Interviewer: What surface of the target does this nanobody cover?

Designer: It covers a mostly helical face of a bacterial IS200/IS605 family transposase, along with the edge of a neighbouring strand. All structures and outcomes here are computed predictions, and no binding has been measured.

Interviewer: The target sequence is: MPEDNIHCARGVSSLKAHLVLVPNYRRKVLTRKMLIRLESIFSTLMSKWEGSLVEFNGETDHVHLLIQYNPQTQLSKLINNLKTVSSRYLRKEFSDQINKDYSKKVFWTGGYFIASCGGVSVEQLKKYIQKS

The starting nanobody, numbered sequentially rather than by an antibody scheme, is: EVQLVESGGGVVQPGGSLRLSCAASGFTLSDYSMYWYRQAAGIERELIAAISQNGMTYYVDSVKGRFTISRDNSENTMYLQMNSLRAEDTGLYYCARDNIDDETGTTLGSVASWGQGTLVTVSS

This is the structural model for those sequences.
């Protein structure tokens, strides 16, 4: 079902999708302070894209978002915006912690995992996250 | 206009309890992460507790197990329940909302009105 995310966007209704972002090299760098801040950042960004952040969960090495978005939204641009802006805030606000491991610009991995809601279990998403 | 008003401070003996309130107006409190800060005399404000939009909480180690952050969305109010109070908990307590502007960037958390706060004094 992860492979069906975009195909569920046939109508004009809003869409829901699971999005998983993983720090580069899957390092365990996300603190609870960072996770609370990331939820606020992603929620604000989703609202600016005329969508919403329905659910947010995080561990030290990944975040899982349930997003609702407009079918006309270019999803790759939305996800790139989420990654770029959140990385900028984290580096600015948690520079001591982030710069220990990420002196280079790239904080999030280049890829992401996304799945449409309703058909794919959270267990399959967890397996994908654990393989990274 | 965004306003946050702290209340509930007072004088209490060690081991006592207080509940602080943060009444919000001009925005829906549940749409934002909310924070409590504490400022002891001669020290900069420190973050002591936070609650995210979906209810995830953070506490600094010195208050874990003694303080509980919560909110009542119907009253647009956040609370800090403080139990087993100690002398080192004495200080001014402030609430704050996240403020994010992706054009200019923001620091962690928003600055609440840094005017009054609510004073908590723990003394025997």
């Amino acid at each position: 079902m992860p492979e069906d995310n975009i195909h569920c966007a046939r109508g004009v209704s809003s869409l829901k999708a699971h999005l998983v972002l993983v720090p580069n090299y899957r390092r365990k760098v996300l603190t609870r302070k960072m996770l609370i801040r990331l939820e606020s950042i992603f929620s604000t960004l989703m609202s600016k894209w005329e969508g919403s952040l329905v659910e947010f969960n995080g561990e030290t090495d990944h975040v899982h978002l349930l997003i609702q978005y407009n079918p006309q939204t270019q999803l790759s641009k939305l996800i790139n915006n989420l990654k770029t802006v959140s990385s900028r805030y984290l580096r600015k606000e948690f520079s001591d912690q982030i710069n220990k491991d990420y002196s280079k610009k790239v904080f999030w991995t280049g890829g992401y995992f996304i799945a449409s809601c309703g058909g794919v279990s959270v267990e399959q998403l967890k397996k994908y996250i654990q393989k990274s | 206009e965004v306003q946050l008003v702290e209340s509930g401070g007072g004088v209490v003996q060690p081991g006592g309890s207080l509940r602080l309130s943060c009444a919000a107006s001009g925005f829906t409190l549940s749409d934002y992460s909310m924070y409590w800060y504490r400022q002891a005399a001669g020290i900069e404000r420190e973050l002591i507790a936070a609650i995210s939009q979906n209810g995830m909480t953070y506490y600094v180690d010195s208050v874990k197990g003694r303080f509980t952050i919560s909110r009542d969305n119907s009253e647009n109010t956040m609370y800090l329940q403080m139990n087993s109070l100690r002398a080192e908990d004495t200080g001014l307590y402030y609430c704050a909302r996240d403020n994010i502007d992706d054009e200019t960037g923001t620091t962690l958390g928003s600055v609440a009105s840094w005017g009054q706060g609510t004073l908590v004094t723990v003394s025997s």

How do they meet?

Designer: The binder's CDR2 loop lies against target Arg32 to Ser43 and reaches the strand at Phe56. CDR1 hydrogen-bonds to target Ser40, while CDR3 spans target Arg37 to Lys48 and extends to Tyr89 and Glu93. Each step is compared with the best design so far, the parent.

Interviewer: What comes of changing binder aspartate 102 to leucine, in CDR3?

Designer: It ranks far better and becomes the parent. Asp102 forms a salt bridge with target Lys48. Leucine gives that up but still rests against Lys48, adding target Thr44 and Leu45. Covering this nonpolar patch is probably worth more than the charge pair.

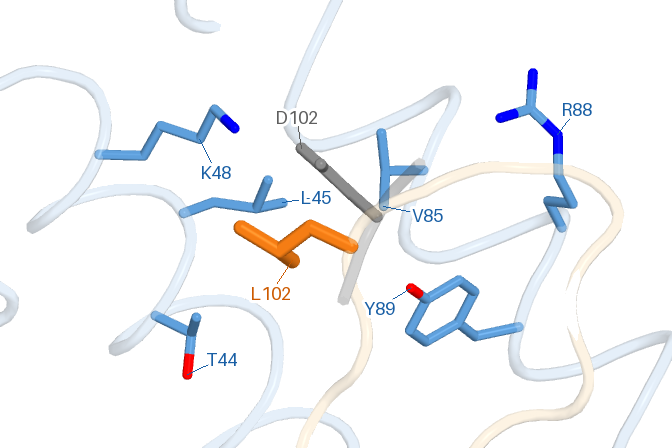
Aspartate 102 to leucine, with the old side chain gray, the new one orange and target residues, including Thr44, Leu45 and Lys48, blue. Each close-up shows one of several predicted models, with close polar atoms joined by dashes; some don't hold up in repeat predictions, and the text doesn't count them.

Interviewer: And isoleucine 100 to valine with threonine 104 to glutamate, both in CDR3?

Designer: The pair is expected to help and is carried forward. Ile100 touches target Ser40, Ile41 and Thr44, whereas the smaller valine keeps only Thr44. Glu104 grazes target Arg88, where threonine has no lasting partner, and binder Leu108 leaves target Arg37. These contacts do not explain the gain.

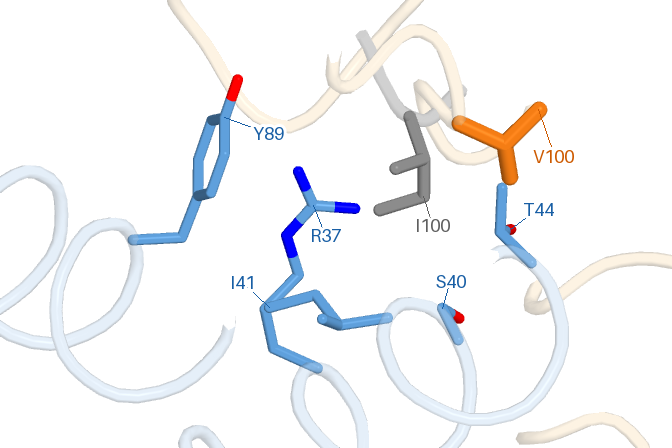
Isoleucine 100 to valine, beside target Ser40, Ile41 and Thr44.

Interviewer: In CDR2, how about methionine 56 to tyrosine with tyrosine 58 to lysine?

Designer: That is predicted to be very damaging. In the parent, Met56 nestles among target Arg32, Leu35, Ile36 and Phe56, and Tyr58 lies against target Arg32 and Lys33. The variant cannot be placed reliably. A rigid ring may not fit where methionine bends, and lysine may be repelled by the positive charges, but either change could be responsible.

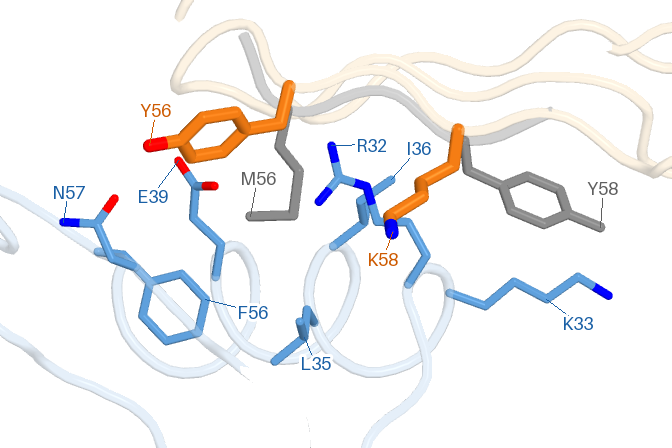
Methionine 56 to tyrosine and tyrosine 58 to lysine, overlaid on the parent's pose near target Arg32, Lys33, Ile36 and Phe56.

Interviewer: What does binder valine 100 to isoleucine do alone?

Designer: It is predicted to be tolerated, ranking about level, so the parent keeps valine. Valine sits against target Thr44, which isoleucine only brushes. Since this reversal matters little, the earlier gain may owe more to Glu104.

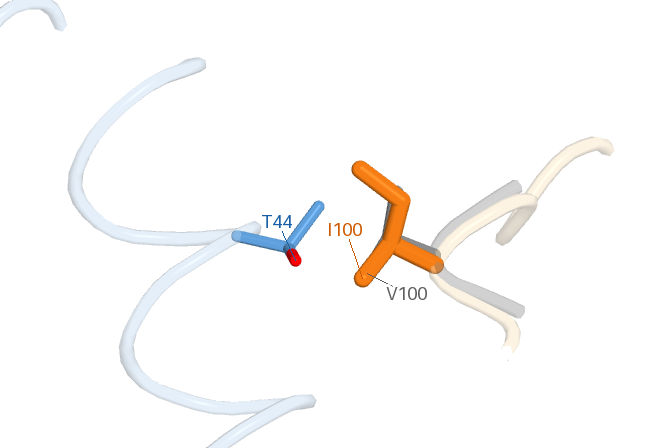
Valine 100 to isoleucine, next to target Thr44.

Interviewer: What about threonine 57 to tyrosine with tyrosine 58 to glutamine, in CDR2?

Designer: This step is far inferior by the score. Position 57 loses its backbone hydrogen bond to target Arg32, and position 58 trades target Arg32 and Lys33 for Ile36. The binder shifts, bringing its Tyr35 onto target Arg37 and Ser40, while its Ser52, Gln53 and Asn54 lose contacts with target Ile36, Ser43 and Glu39. The original pair seems to help hold CDR2 in place.

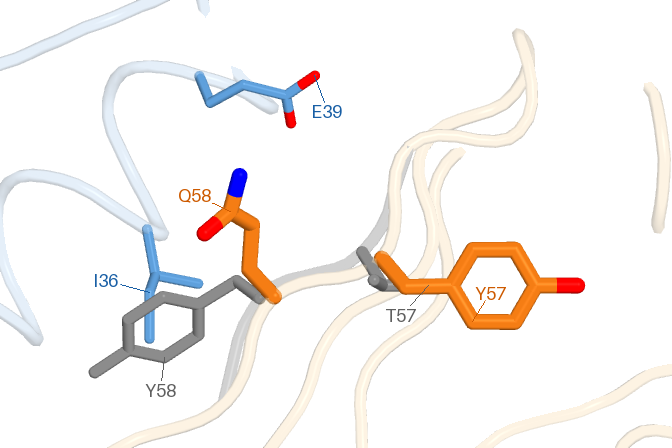
Threonine 57 to tyrosine and tyrosine 58 to glutamine, with the old binder overlaid on the new pose near target Ile36 and Glu39.

Interviewer: How does binder methionine 56 to leucine fare?

Designer: It is predicted to bind more weakly. Leucine retains target Arg32, Leu35 and Ile36 but misses Phe56. Binder Asn54 also swaps its hydrogen bond to that phenylalanine's backbone for one to target Glu39. Methionine's longer, unbranched chain probably supplies the reach to the strand.

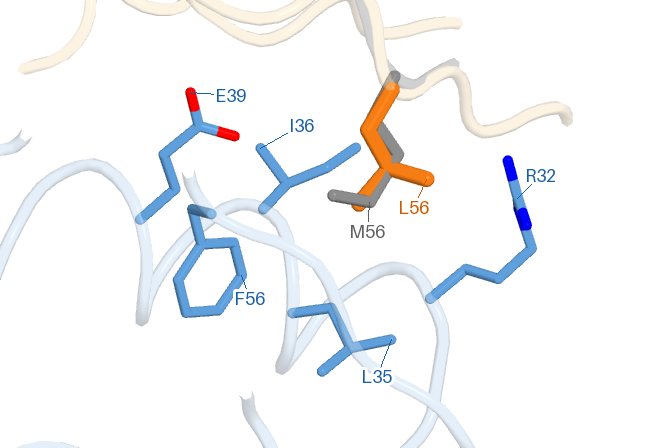
Methionine 56 to leucine, among target Arg32, Leu35, Ile36 and Phe56.

Interviewer: And glutamine 53 to leucine in CDR2, with leucine 102 to aspartate in CDR3?

Designer: Together they rank far worse. Leu53 leans on target Glu39 but cannot make glutamine's hydrogen bond to Ser43. In this parent, Leu102 contacts target Ile41, Thr44, Leu45 and Tyr89, with a backbone hydrogen bond to Tyr89; aspartate merely skims Lys48 and Tyr89. Binder Val100 gains packing nearby, while binder Tyr58 loses target Arg32. The result fits the first step's preference for a nonpolar residue at 102, though Leu53 may add to the cost.

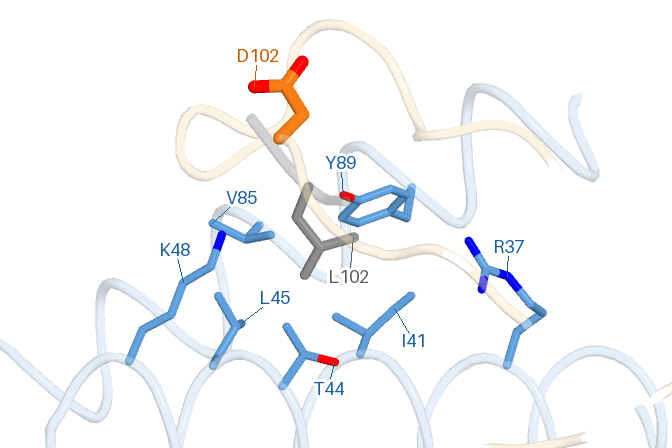
Leucine 102 to aspartate, facing target Ile41, Leu45, Lys48 and Tyr89.

Interviewer: What follows from leucine 102 to tyrosine with glutamate 103 to threonine, in CDR3?

Designer: They are expected to hurt badly. Tyr102 adds hydrogen bonds to target Arg37 and Ser40, yet loses target Leu45 and the backbone bond to Tyr89. Position 103 stays at the fringe of target Lys48 and Tyr89. The ring may suit this patch less than a compact aliphatic group, although its effect is not isolated.

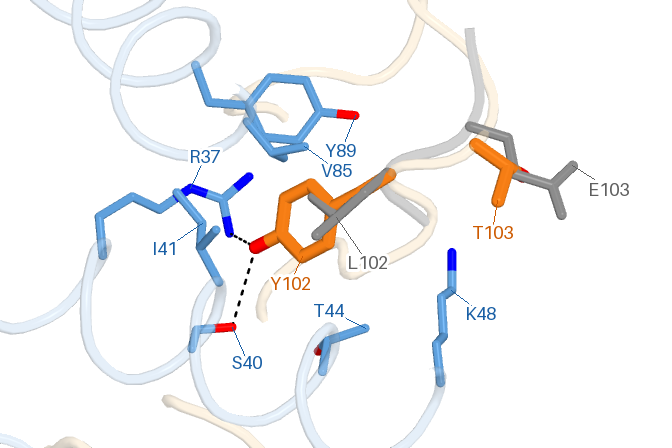
Leucine 102 to tyrosine and glutamate 103 to threonine, near target Arg37, Ser40, Lys48 and Tyr89.

Interviewer: Suppose the binder combines methionine 56 to leucine with valine 100 to leucine?

Designer: That ranks worse, as Leu56 does alone. Leu56 again misses target Phe56, while Leu100 keeps valine's contact with target Thr44 and binder Leu108 picks up target Glu93. The loss probably comes mainly from position 56.

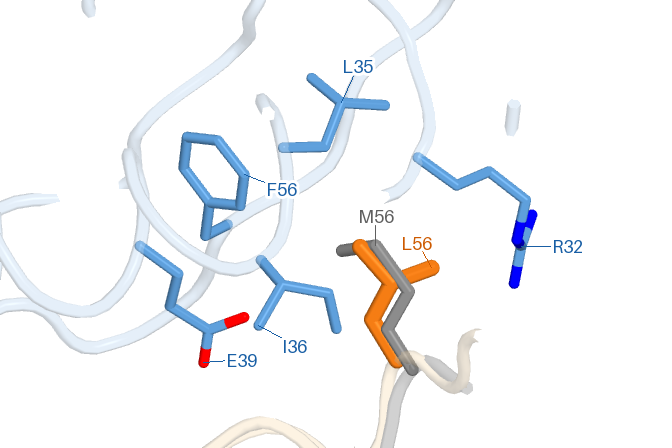
Methionine 56 to leucine, shown with target Leu35, Ile36, Glu39 and Phe56.

Interviewer: In CDR1, what about serine 33 to methionine?

Designer: It is predicted to be severely damaging. The small serine hydrogen-bonds to target Ser40, and with methionine no dependable binding arrangement emerges. The longer side chain lacks the hydroxyl and may also crowd the helix.

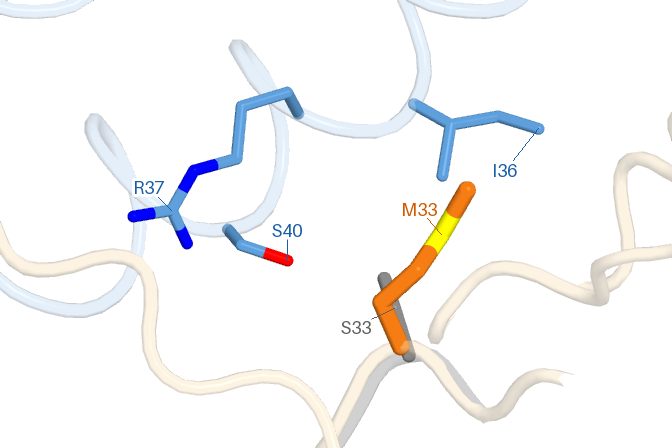
Serine 33 to methionine, overlaid on the parent's pose beside target Ile36, Arg37 and Ser40.

Interviewer: And alanine 50 to lysine with serine 52 to threonine, in CDR2?

Designer: The score puts this variant far below the parent. Ala50 lightly touches target Ile36, while Ser52 rests on it and hydrogen-bonds to target Glu39. The variant's placement is uncertain. Space may be too tight for a long lysine or an extra methyl group.

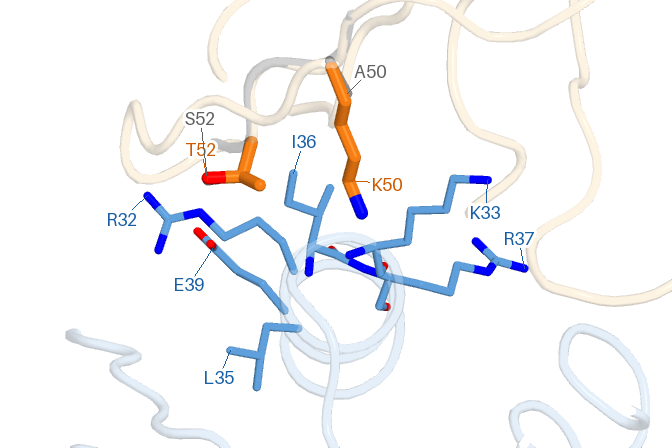
Alanine 50 to lysine and serine 52 to threonine, overlaid on the parent's pose near target Ile36 and Glu39.

Interviewer: How about leucine 102 to isoleucine with leucine 108 to phenylalanine, in CDR3?

Designer: This design is predicted to bind more tightly, and it becomes the parent. Ile102 preserves leucine's contacts. Position 108 moves from target Lys92 to Lys33 and Ile36, adding a backbone hydrogen bond to Glu93. Target Arg37 loses its salt bridge with binder Asp98 but gains hydrogen bonds from binder Thr106, and binder Met56 reaches target Glu39. The aromatic packing and rearranged loop plausibly help, but neither change can take the credit alone.

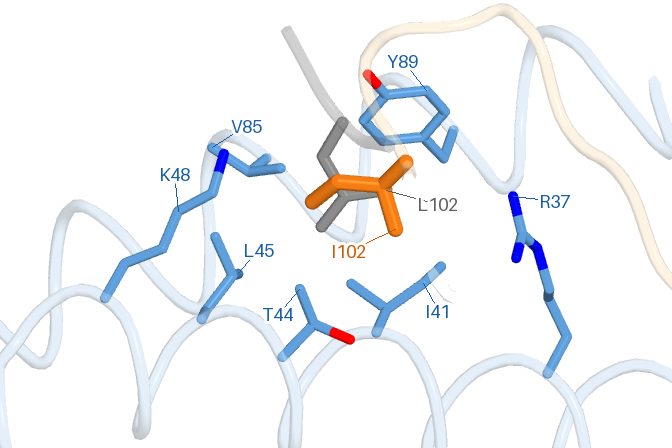
Leucine 102 to isoleucine, among target Ile41, Thr44, Leu45 and Tyr89.

Interviewer: What happens with binder valine 100 to tyrosine and isoleucine 102 to tryptophan?

Designer: They rank far worse. The parent's Val100 makes a backbone hydrogen bond to target Thr44, and its Ile102 fills the patch around target Ile41 and Leu45. The variant has no trustworthy pose, perhaps because two large rings overfill that space.

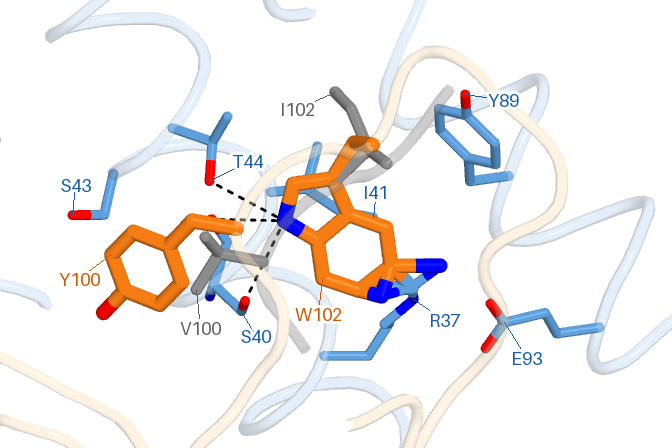
Valine 100 to tyrosine and isoleucine 102 to tryptophan, near target Ile41, Thr44 and Tyr89.

Interviewer: And threonine 106 to valine, also in CDR3?

Designer: Much weaker binding is predicted. Valine is similar in shape but has a methyl in place of the hydroxyl, so the side-chain hydrogen bond to target Arg37 disappears while the backbone one survives. Binder Met56 also loses target Glu39, and binder Glu103 gains a backbone bond to target Tyr89. The missing hydroxyl is the likeliest cause.

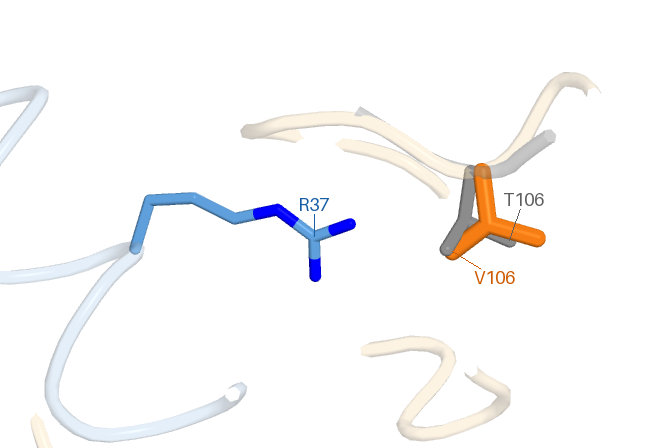
Threonine 106 to valine, beside target Arg37.

Interviewer: What of glutamate 103 to aspartate with threonine 107 to phenylalanine, in the same loop?

Designer: This step is expected to hurt greatly. Glu103 only grazes target Lys48 and Tyr89, while Thr107 lies against target Glu93. The variant cannot be positioned with confidence. A bulky ring might disrupt the loop there, but the shorter acid could matter too.

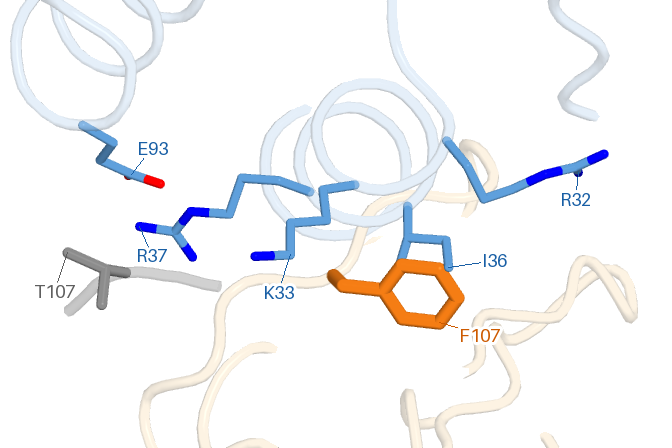
Threonine 107 to phenylalanine, overlaid on the parent's pose near target Lys33, Arg37 and Glu93.

Interviewer: How do binder aspartate 98 to leucine and glutamate 103 to serine compare?

Designer: They are far inferior by the score. Asp98 hydrogen-bonds to target Ser40, which leucine's side chain cannot do, and Glu103 is peripheral. Losing that bond is a plausible cause, but the new pose is unreliable and the changes are not separated.

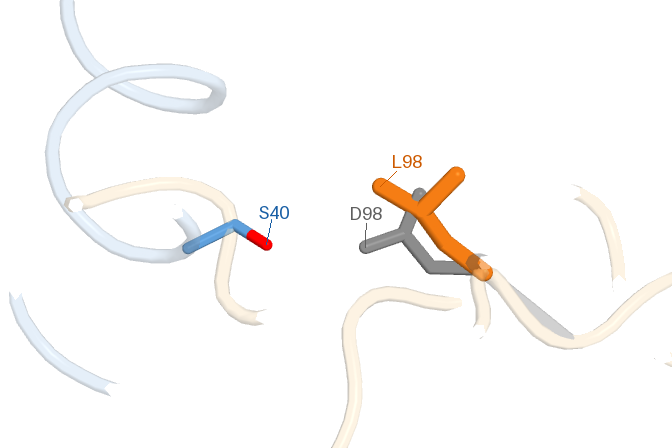
Aspartate 98 to leucine, overlaid on the parent's pose beside target Ser40.

Interviewer: And asparagine 54 to leucine in CDR2, with isoleucine 102 to glycine in CDR3?

Designer: The combination is predicted to be highly damaging. Leu54 keeps target Glu39 and lies along target Leu53, Glu55 and Phe56, but forfeits the hydrogen bond to the Phe56 backbone. Gly102 retains only its backbone bond to target Tyr89. Binder Ser52, Met56 and Phe108 lose contacts too. The new packing apparently cannot offset an emptied nonpolar patch and the lost bonds.

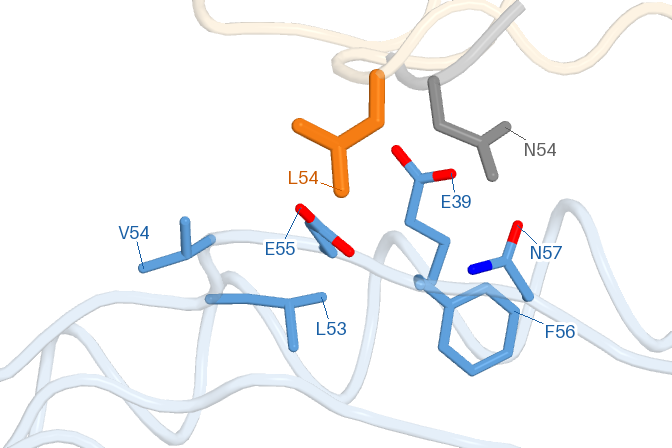
Asparagine 54 to leucine, near target Glu39, Leu53, Glu55 and Phe56.

Interviewer: Which design is best overall?

Designer: It is the one carrying Val100, Ile102, Glu104 and Phe108, all in CDR3. It ranks far better than the start, and its interface is predicted with confidence.

Its sequence is: EVQLVESGGGVVQPGGSLRLSCAASGFTLSDYSMYWYRQAAGIERELIAAISQNGMTYYVDSVKGRFTISRDNSENTMYLQMNSLRAEDTGLYYCARDNVDIEEGTTFGSVASWGQGTLVTVSS

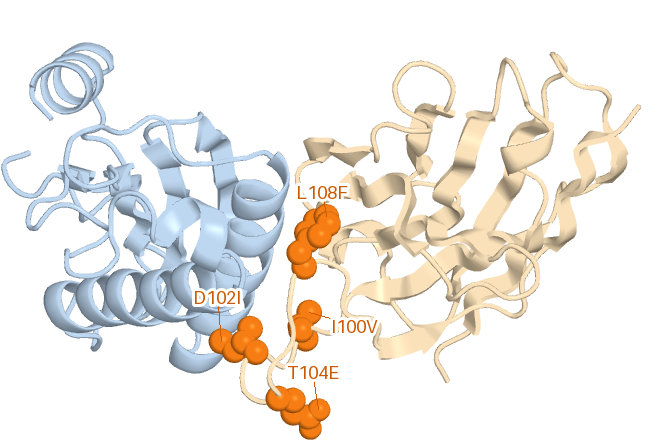
The whole final complex, with the target pale blue, the binder pale orange and the side chains that differ from the start as orange spheres.

Interviewer: What does this target want from a binder?

Designer: The predictions favor leucine or isoleucine at binder position 102, against target Ile41, Thr44, Leu45 and Tyr89, and a flexible methionine at 56, reaching target Phe56. They also favor small hydroxyl side chains: binder Ser33 near target Ser40, and binder Thr106 at target Arg37. Valine and isoleucine serve about equally at binder position 100.

Paired changes give less certain support for the binder's aromatic Tyr58 and Phe108 near target Lys33, and for its polar Ser52, Gln53, Asn54 and Asp98, which bond to target Glu39, Ser43, the Phe56 backbone and Ser40 respectively. On the binder, the predictions argue against removing those hydrogen bonds and against bulk at 33. With the same caution about pairs, they disfavor bulk at 50 or 107, and a charge, a large ring or glycine at 102.